The target was an HTH gntR-type domain-containing protein from Actinomycetes.

Target sequence: MSWPSRADRIKHDAAVLVWRQVADDLTADIRSGELPPGSRLPSELDLAEIYGVARVTIRRAVAELRKDGLVVVVHGRGTFVRDR

Starting antibody Fv, numbered sequentially along each chain: VH: EVQLVQSGAEVKKPGESLKISCKGSGYDFTDDYIGWVRQMPGKGLEWMGIIYPLDGNTRYSPSFQGQVTISADKSITTAYLQWSSLKASDTAMYYCARESSDDIWALDYWGQGTLVTVSS VL: DIVMTQTPLSSPVTLGQPASISCRSSQSLQDSEGENFVSWLQQRPGQPPRLLIYKASTRFSGVPDRFSGSGAGTDFTLKISRVEAEDVGVYYCMQDMQLPLTFGGGTKVEIK

A model of the two together, with the target as the first chain:
């Protein structure tokens, strides 16, 4: 349920934008099966703490996952890894 | 119409407990955050903390961490702010406000406020 | 914590004249996509705050077009083009970018 810190995975001075780094990290988990289909992502508040970033950064990262069809928002239940 | 309706004014003594409420309607209560804001008499606004009612996740301002408890009961679309032991310095107006998780990302709707008076 | 500094503390204005309120943040409120996470709130006497402007310049639903917001980065301005009697109250800027959310100290707009 709770994830260990991932703040050390984020390079704040790199050319790749921080929200992109977060999105790529989560995408890797989804594609590897670490986050299996039907599992629920941690909330925005939890993810911001996990990655050590502003919550608006998390909102952009998750929006990218939704755009890519990797997750779906289930109204009243949260954000889930999309079932293939 | 989005509405946040707060519980009525309270007059308390130091050391007493208190739980005030904020009932949301006109939207899916679990979709958006509820924040609590204190306004001391004649003073500005102070953010106390926030809750995501879907999962009960909370975050507190450092100034209020350990001073209050924020909770929610999504089955009755109600958020709560609670003290285990009130102090005279807790005398203030307390507002709840919704923070939309949509593209607004601001405290867009506010409750009418709950006046808490703590006096010996 | 991000510090929000408002000026002036008080803005007495003649009816029908403009008012301008400044807000400065201790760090940039602009994200990598160019959006600025600043809100402006109005609190009329005896009433709860209400949202006027979000994302620095976007007017919230039902807010008259005499209210406008501008700015980027660390400097933001709320303007009332023609002050009306109903605009009396205290105005707050607020940053929405990171927790804890923080408010400016408020600017009292009053009719002289």
């Amino acid at each position: 349920m709770s994830w260990p810190s991932r703040a050390d995975r984020i390079k704040h001075d790199a050319a790749v934008l921080v929200w992109r780094q977060v999105a790529d990290d989560l995408t890797a988990d989804i594609r590897s099966g670490e986050l299996p289909p039907g599992s629920r992502l941690p909330s925005e508040l939890d993810l911001a703490e996990i990655y050590g970033v502003a919550r608006v950064t998390i909102r952009r990262a998750v929006a990218e996952l939704r755009k890519d069809g990797l997750v779906v928002v289930v109204h009243g239940r949260g954000t889930f890894v999309r079932d293939r | 119409e989005v509405q946040l309706v707060q519980s009525g004014a309270e007059v308390k003594k130091p050391g007493e407990s208190l739980k005030i409420s904020c009932k949301g309607s006109g939207y899916d209560f679990t979709d958006d955050y509820i924040g609590w804001v204190r306004q001391m008499p004649g003073k500005g606004l102070e953010w106390m903390g926030i809750i995501y009612p879907l999962d009960g996740n909370t975050r507190y301002s450092p100034s209020f961490q350990g001073q209050v408890t924020i909770s929610a009961d999504k089955s009755i679309t109600t958020a709560y702010l609670q003290w285990s032991s009130l102090k005279a310095s807790d005398t203030a107006m307390y507002y709840c406000a919704r923070e939309s998780s949509d593209d607004i990302w601001a405290l867009d709707y506010w409750g009418q406020g709950t006046l808490v008076t703590v006096s010996s | 914590d991000i510090v929000m500094t408002q000026t002036p503390l008080s803005s007495p204005v003649t009816l029908g004249q403009p008012a301008s309120i400044s807000c400065r943040s201790s760090q940039s409120l602009q994200d990598s996509e160019g959006e600025n996470f600043v809100s402006w709130l109005q609190q009329r006497p005896g009433q709860p705050p209400r949202l006027l402007i979000y994302k620095a310049s976007t007017r919230f639903s039902g807010v008259p077009d005499r209210f406008s917001g501008s700015g980027a980065g660390t400097d933001f301005t709320l303007k009332i083009s023609r002050v009306e009697a109903e605009d009396v109250g205290v105005y707050y800027c607020m940053q929405d970018m990171q927790l804890p959310l923080t408010f400016g100290g408020g600017t009292k707009v009053e009719i002289k």

Every structure and every effect on binding described here was predicted by computation, not measured.

## Variant 1: heavy p.Asp55Gln

Heavy Asp55, in CDR-H2, lay close to another negative side chain, target Asp46. Replacing it with neutral glutamine was predicted to diminish binding, and the starting design was kept. The variant could not be placed reliably on the target. Removing a like charge would ordinarily relieve repulsion, so the contacts did not explain the loss.

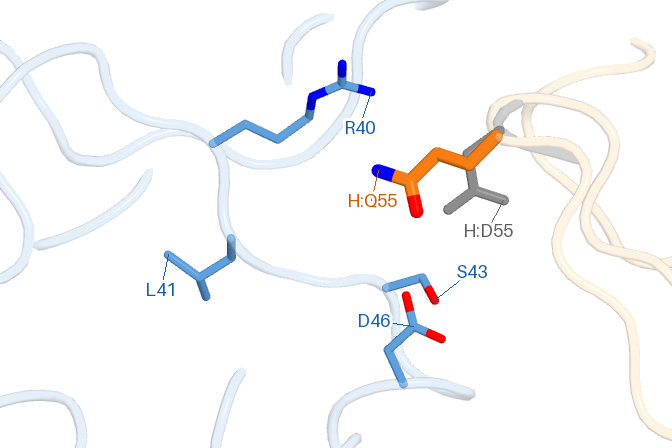
Heavy p.Asp55Gln, with the old side chain in gray, the new one in orange, and target Arg40, Leu41, Ser43 and Asp46 in blue. In every panel, a dashed line is a polar contact in that particular model; the text goes by what most predictions agree on, which may be fewer bonds.

## Variant 2: light p.Met97Leu

In CDR-L3, light Met97 rested against target Val56. With leucine in its place, the antibody was predicted to bind better, and this became the best design so far.

Leucine itself only grazed target Ala54, but contacts shifted elsewhere. Heavy Trp105 now met target Arg55, and light Glu33 formed a salt bridge with target Arg60. Meanwhile, heavy Asp31 lost its hydrogen bond to target His75, and heavy Tyr33 and Tyr52 lost their packing against target Glu44 and Ser43, respectively. The shorter, branched side chain may have helped indirectly, by letting the antibody settle differently.

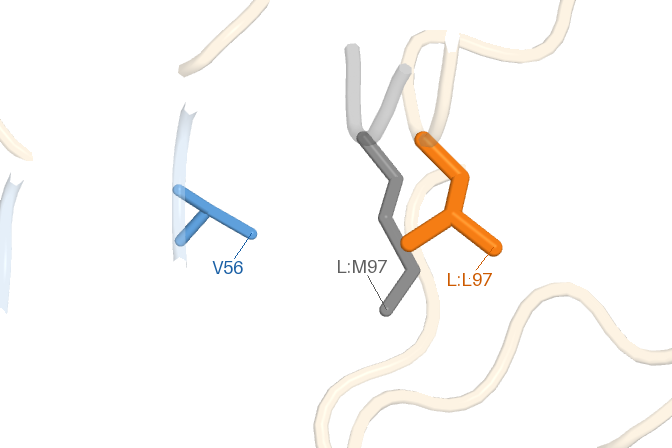
Light p.Met97Leu beside target Val56.

## Variant 3: heavy p.Leu54Pro + light p.Asp31Met

At this stage, heavy Leu54 in CDR-H2 lay against target Gly76, while light Asp31 in CDR-L1 made only faint contact with target Val56. Mutating both gave a predicted gain over the best design so far, and both mutations were carried forward.

Proline preserved the contact with target Gly76, methionine fitted against target Val56, and light Glu35 gained a salt bridge to target Arg60. A nonpolar side chain is a more natural neighbor for valine than a carboxylate is, and proline may have stiffened its loop. Neither mutation was tried alone, so the credit could not be divided.

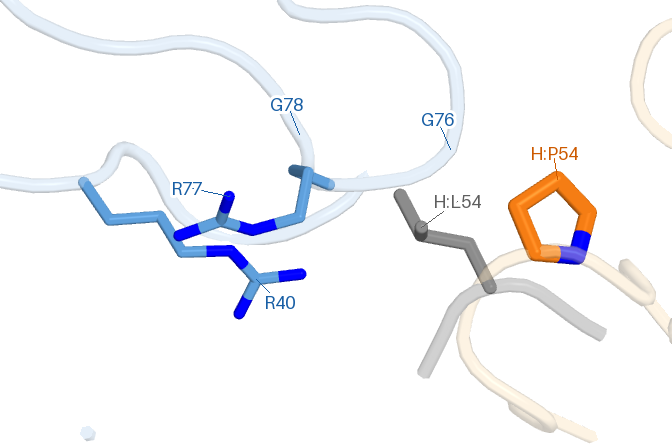
Heavy p.Leu54Pro with target Arg40, Gly76, Arg77 and Gly78.

## Variant 4: heavy p.Arg59Phe

Heavy Arg59, in CDR-H2, formed salt bridges with target Asp46 and Glu49. It also lay along target Leu45 and hydrogen-bonded to that residue's backbone. Phenylalanine here was expected to reduce affinity sharply and was not retained.

No dependable model of the complex emerged. An aromatic ring can cover a leucine, but it offers neither positive charge nor a hydrogen-bond donor, which this acidic patch probably required.

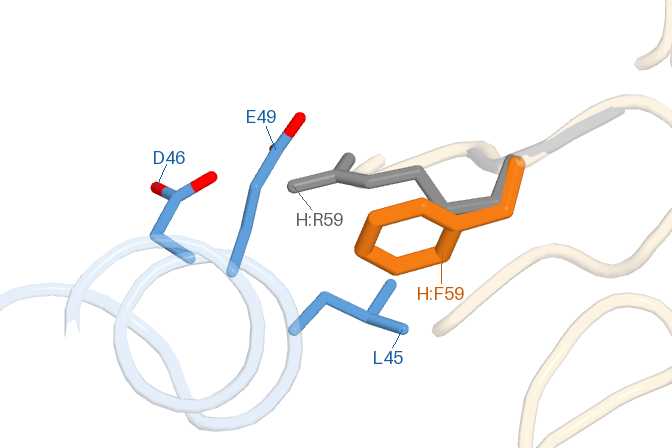
Heavy p.Arg59Phe, laid onto the earlier design's pose, with target Leu45, Asp46 and Glu49.

## Variant 5: heavy p.Tyr33Phe

This mutation removed the hydroxyl from heavy Tyr33, a CDR-H1 residue that hydrogen-bonded to target Glu44 and nestled against target Leu45 and Arg55. The result was a large predicted loss, so tyrosine stayed.

The variant's position on the target was uncertain. Because phenylalanine preserves the ring, however, the comparison pointed to the hydroxyl and its bond to target Glu44 as important.

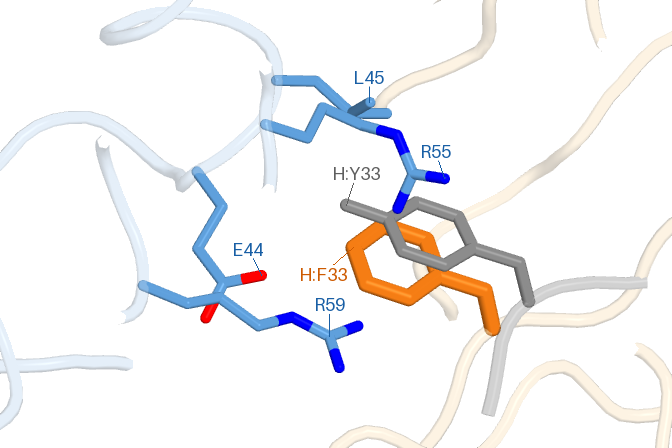
Heavy p.Tyr33Phe among target Glu44, Leu45, Arg55 and Arg59.

## Variant 6: heavy p.Asn57Ser

Heavy Asn57 of CDR-H2 made a hydrogen bond to target Ser43 and leaned on target Leu45. Shortening it to serine left predicted binding essentially unchanged, and the best design so far kept its asparagine.

Serine only brushed those same target residues. Since the hydrogen bond disappeared at no evident cost, it probably contributed little. Such a bond can be worth little more than the bonds to water that it replaces.

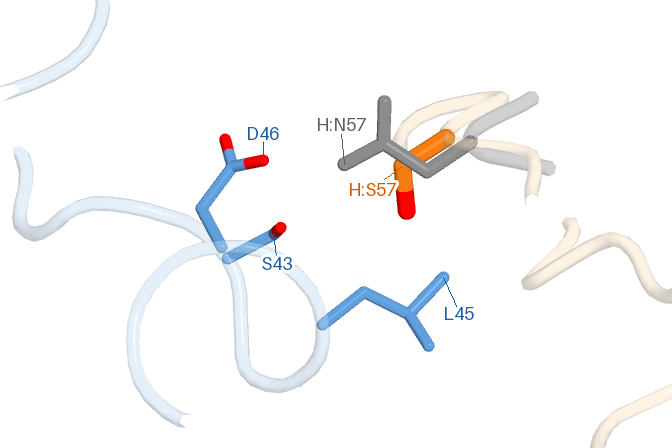
Heavy p.Asn57Ser near target Ser43, Leu45 and Asp46.

## Variant 7: heavy p.Ser101Asp

In CDR-H3, heavy Ser101 used its backbone to hydrogen-bond with target Arg59. The aspartate variant was predicted to bind far worse and was set aside.

Its contacts could not be assigned with confidence. An acid beside an arginine looks attractive, so the earlier contact offered no ready explanation. Possibly the added charge disturbed a loop that already carried heavy Glu99, Asp102 and Asp103.

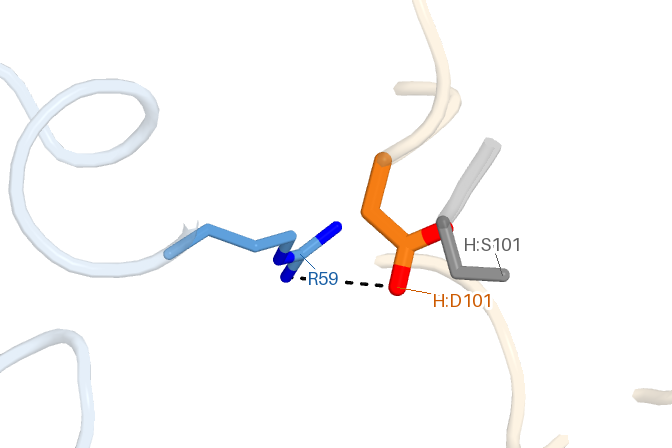
Heavy p.Ser101Asp next to target Arg59.

## Variant 8: heavy p.Trp105Lys

Heavy Trp105, also in CDR-H3, lay across target Arg55, Val56 and Arg59. Exchanging it for lysine was predicted to diminish binding greatly, and tryptophan was retained.

The modelling gave no trustworthy bound arrangement. A broad, flat indole suits both valine and the long side chains of arginine. Lysine probably sacrificed that surface while bringing positive charge toward an already positive helix.

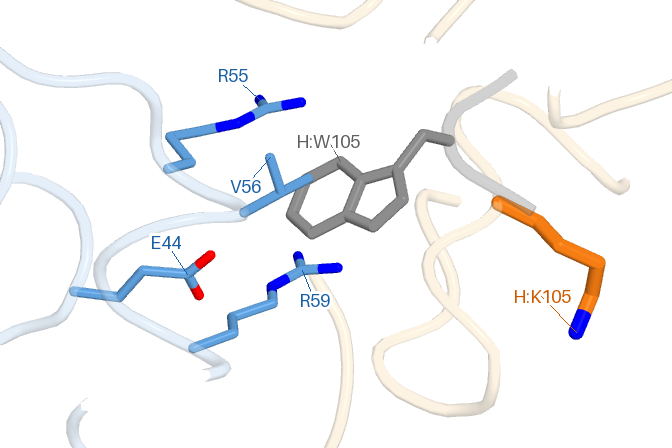
Heavy p.Trp105Lys with target Glu44, Arg55, Val56 and Arg59.

## Variant 9: heavy p.Tyr33Arg

Arginine took the place of heavy Tyr33, the hydrogen-bond partner of target Glu44 and a neighbor of target Leu45 and Arg55. A large predicted loss followed, leaving the best design so far unchanged.

No reliable pose was obtained. Although arginine could in principle pair with target Glu44, it may have been repelled by target Arg55 or unable to present a donor where the tyrosine hydroxyl had been.

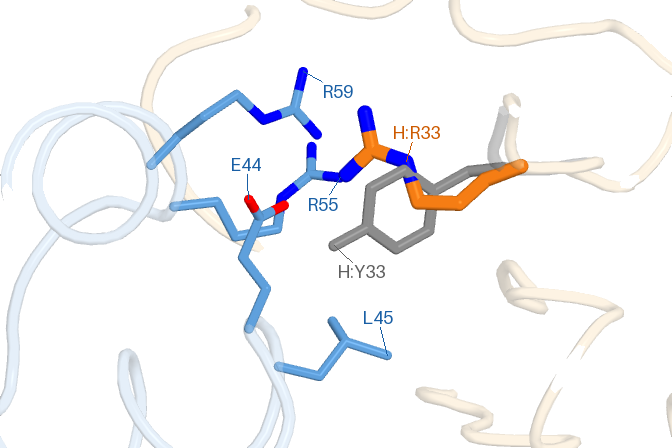
Heavy p.Tyr33Arg, superimposed on the earlier design's pose, with target Glu44, Leu45, Arg55 and Arg59.

## Variant 10: heavy p.Asp55Gly + heavy p.Trp105Tyr

In the best design so far, heavy Asp55 only skimmed target Arg40 and Ser43, whereas heavy Trp105 covered target Arg55, Val56 and Arg59. The double mutation was expected to reduce affinity severely, and neither change was kept.

The complex could not be modelled with confidence. Tyrosine's smaller ring may have covered the helix less well, and glycine may have loosened CDR-H2. Each position had already shown a predicted loss with a different single mutation, so either could have contributed.

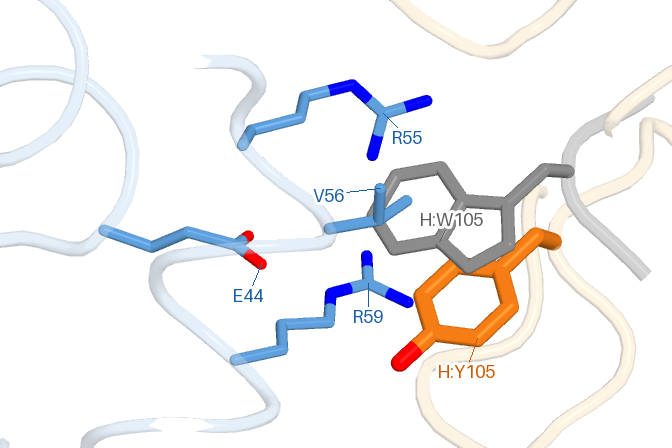
Heavy p.Trp105Tyr alongside target Glu44, Arg55, Val56 and Arg59.

## Variant 11: light p.Leu99Tyr

Light Leu99, in CDR-L3, sat against target Arg55. With tyrosine there, the antibody was predicted to bind much worse, so leucine remained.

Where the new ring would lie was unclear. Target Arg55 was also flanked by heavy Tyr33 and Trp105, which suggested that there was little room for a longer, rigid side chain.

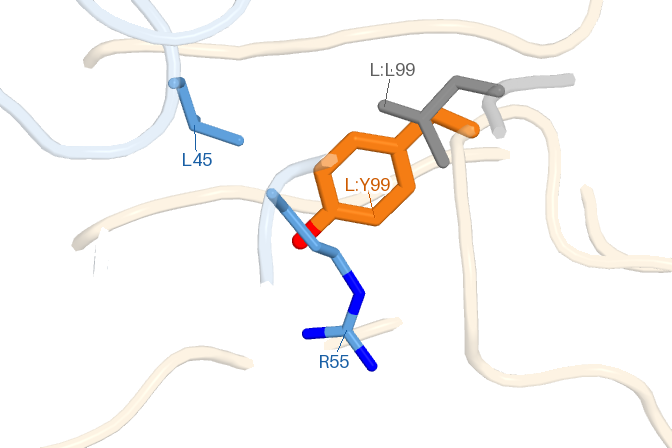
Light p.Leu99Tyr beside target Leu45 and Arg55.

## Variant 12: heavy p.Asn57Phe + light p.Glu35Asp

Heavy Asn57 hydrogen-bonded to target Ser43 and touched target Leu45, while light Glu35 in CDR-L1 formed a salt bridge with target Arg60. Changing them together produced a steep predicted loss, and the pair was dropped.

No convincing complex was available to show why. Serine had been tolerated at heavy position 57, so any harm there more likely came from phenylalanine's bulk than from the missing hydrogen bond. Alternatively, the shorter aspartate may have failed to reach target Arg60. This variant could not separate the two effects.

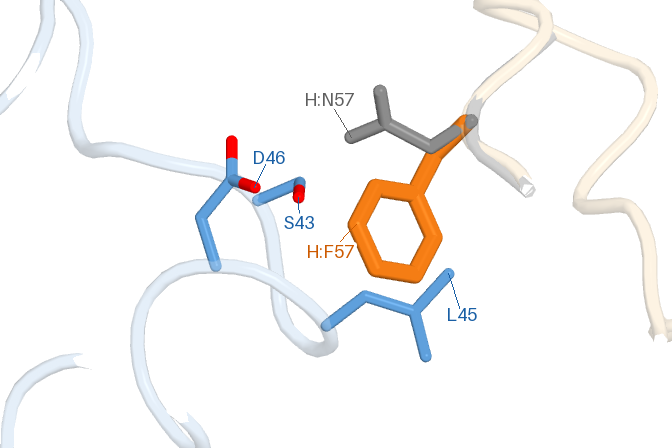
Heavy p.Asn57Phe, laid onto the earlier design's pose, with target Ser43, Leu45 and Asp46.

## Variant 13: heavy p.Tyr33Thr

Threonine, which also bears a hydroxyl, replaced heavy Tyr33 at its site among target Glu44, Leu45 and Arg55. The mutation was predicted to diminish binding markedly and was not adopted.

The binding geometry remained unresolved, but threonine was probably too short to reach target Glu44 or fill the ring's space. Together with the phenylalanine and arginine variants, this suggested that the site needed both the ring and the hydroxyl at its tip.

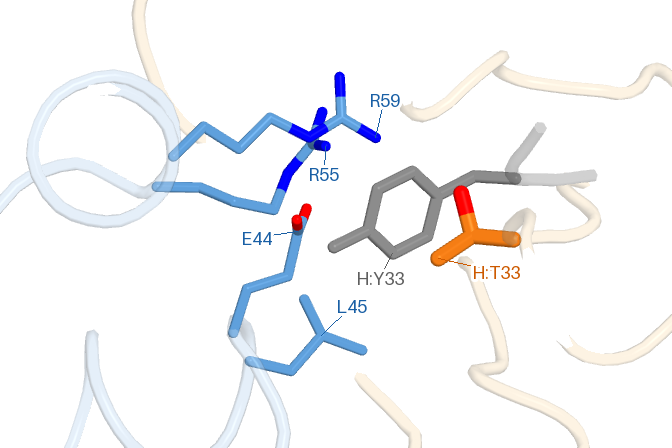
Heavy p.Tyr33Thr among target Glu44, Leu45, Arg55 and Arg59.

## Variant 14: heavy p.Ser101Glu

Heavy Ser101, whose backbone bonded to target Arg59, was next changed to glutamate. The predicted loss was large, and serine stayed in the design.

As with aspartate, the antibody could not be positioned reliably. The similar outcome with a longer acid argued against a simple problem of reach. Extra charge or bulk may instead have altered the loop shape that presented the backbone to the target.

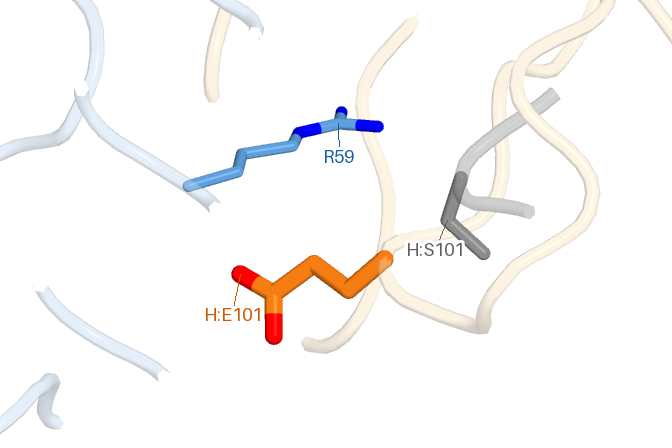
Heavy p.Ser101Glu next to target Arg59.

## Variant 15: heavy p.Arg59Thr + light p.Glu33Asp

Heavy Arg59 engaged target Leu45 and paired with target Asp46 and Glu49. Light Glu33, in CDR-L1, touched target Leu17, hydrogen-bonded to target Trp19 and formed a salt bridge with target Arg60. With both mutated, the antibody was predicted to bind far worse, and the best design so far stood.

The new contacts could not be established. Threonine, like phenylalanine before it, removed the charge facing the acidic patch, which might alone have explained the result. Shortening light Glu33 could also have mattered, but that change was not isolated.

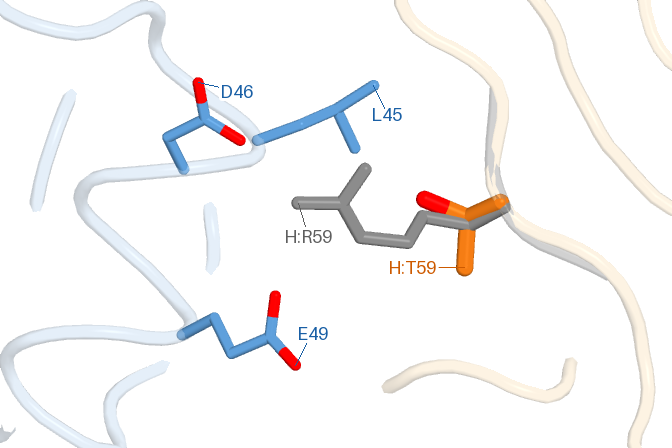
Heavy p.Arg59Thr, superimposed on the earlier design's pose, with target Leu45, Asp46 and Glu49.

## Variant 16: light p.Gln98Met

Light Gln98, in CDR-L3, had no consistent contact with the target. Methionine at this position was predicted to boost binding, making this variant the best design so far.

The new side chain settled against target Val53 and Ala54, and neighboring light Leu97 made firmer contact with that alanine. A flexible, nonpolar residue probably suited this small hydrophobic patch better than a polar amide did.

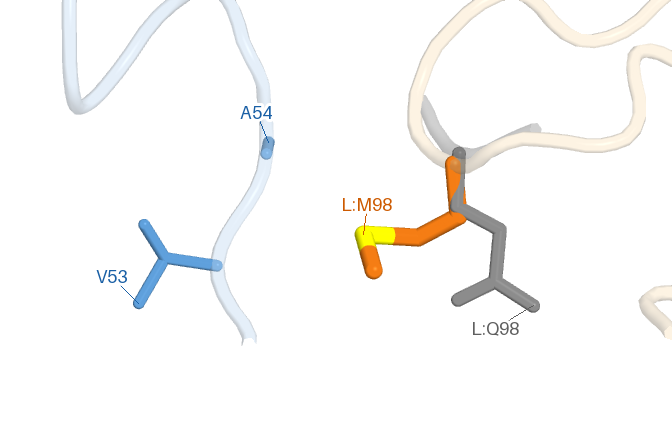
Light p.Gln98Met with target Val53 and Ala54.

## Variant 17: light p.Ser32Asp

Light Ser32, in CDR-L1, made only glancing contact with target Leu17. Its mutation to aspartate was expected to enhance affinity and was carried forward.

Aspartate lay more fully against target Leu17 and hydrogen-bonded to the backbone of target Val18, although light Asp96 lost a salt bridge to target Arg55. Carboxylates are good acceptors for backbone amides, and the new attachment apparently outweighed the lost pairing.

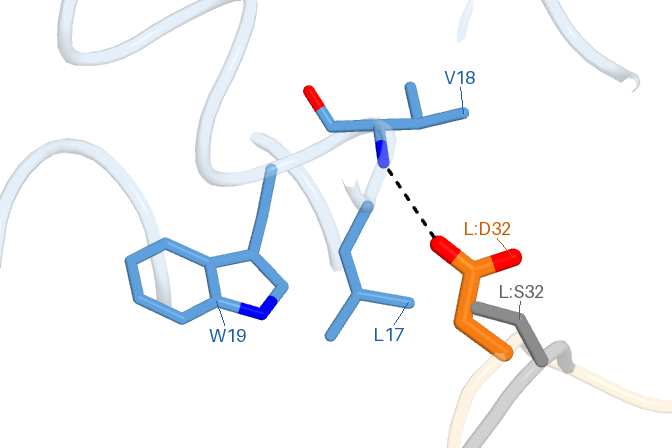
Light p.Ser32Asp beside target Leu17, Val18 and Trp19.

## The final design

Variant 17 was the best design overall and was predicted to bind far better than the starting antibody. It carried heavy p.Leu54Pro + light p.Asp31Met + light p.Ser32Asp + light p.Met97Leu + light p.Gln98Met.

Final sequence: VH: EVQLVQSGAEVKKPGESLKISCKGSGYDFTDDYIGWVRQMPGKGLEWMGIIYPPDGNTRYSPSFQGQVTISADKSITTAYLQWSSLKASDTAMYYCARESSDDIWALDYWGQGTLVTVSS VL: DIVMTQTPLSSPVTLGQPASISCRSSQSLQMDEGENFVSWLQQRPGQPPRLLIYKASTRFSGVPDRFSGSGAGTDFTLKISRVEAEDVGVYYCMQDLMLPLTFGGGTKVEIK

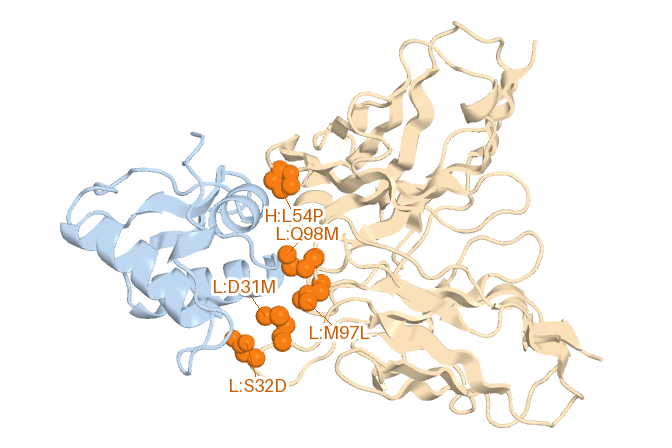
The whole final complex, with the target in pale blue, the antibody in pale orange, and side chains that differ from the start as orange spheres.

## What the predictions favored

On the heavy chain, the predictions favored Tyr33, with its hydroxyl reaching target Glu44; a positive Arg59 facing target Asp46 and Glu49; and the broad ring of Trp105 over target Arg55, Val56 and Arg59. Light Leu99 supplied compact, nonpolar packing beside target Arg55. Acidic side chains complemented the target's arginines, with heavy Glu99 at target Arg55 and light Glu33 and Glu35 at target Arg60, although none of these glutamates was mutated alone.

The predicted gains arose around this core. The favored designs had nonpolar residues at light positions 31, 97 and 98, facing target Val53, Ala54 and Val56, and a hydrogen-bond acceptor at light position 32 for the backbone of target Val18. Light Met31 was assessed only together with heavy Pro54, and heavy position 57 accepted either asparagine or serine.

The predictions weighed against replacing heavy Tyr33, Arg59 or Trp105, enlarging light Leu99 to tyrosine, or exchanging heavy Asp55 for glutamine. They also disfavored an acid at heavy position 101, where a nearby opposite charge on the target was not enough to make the mutation favorable.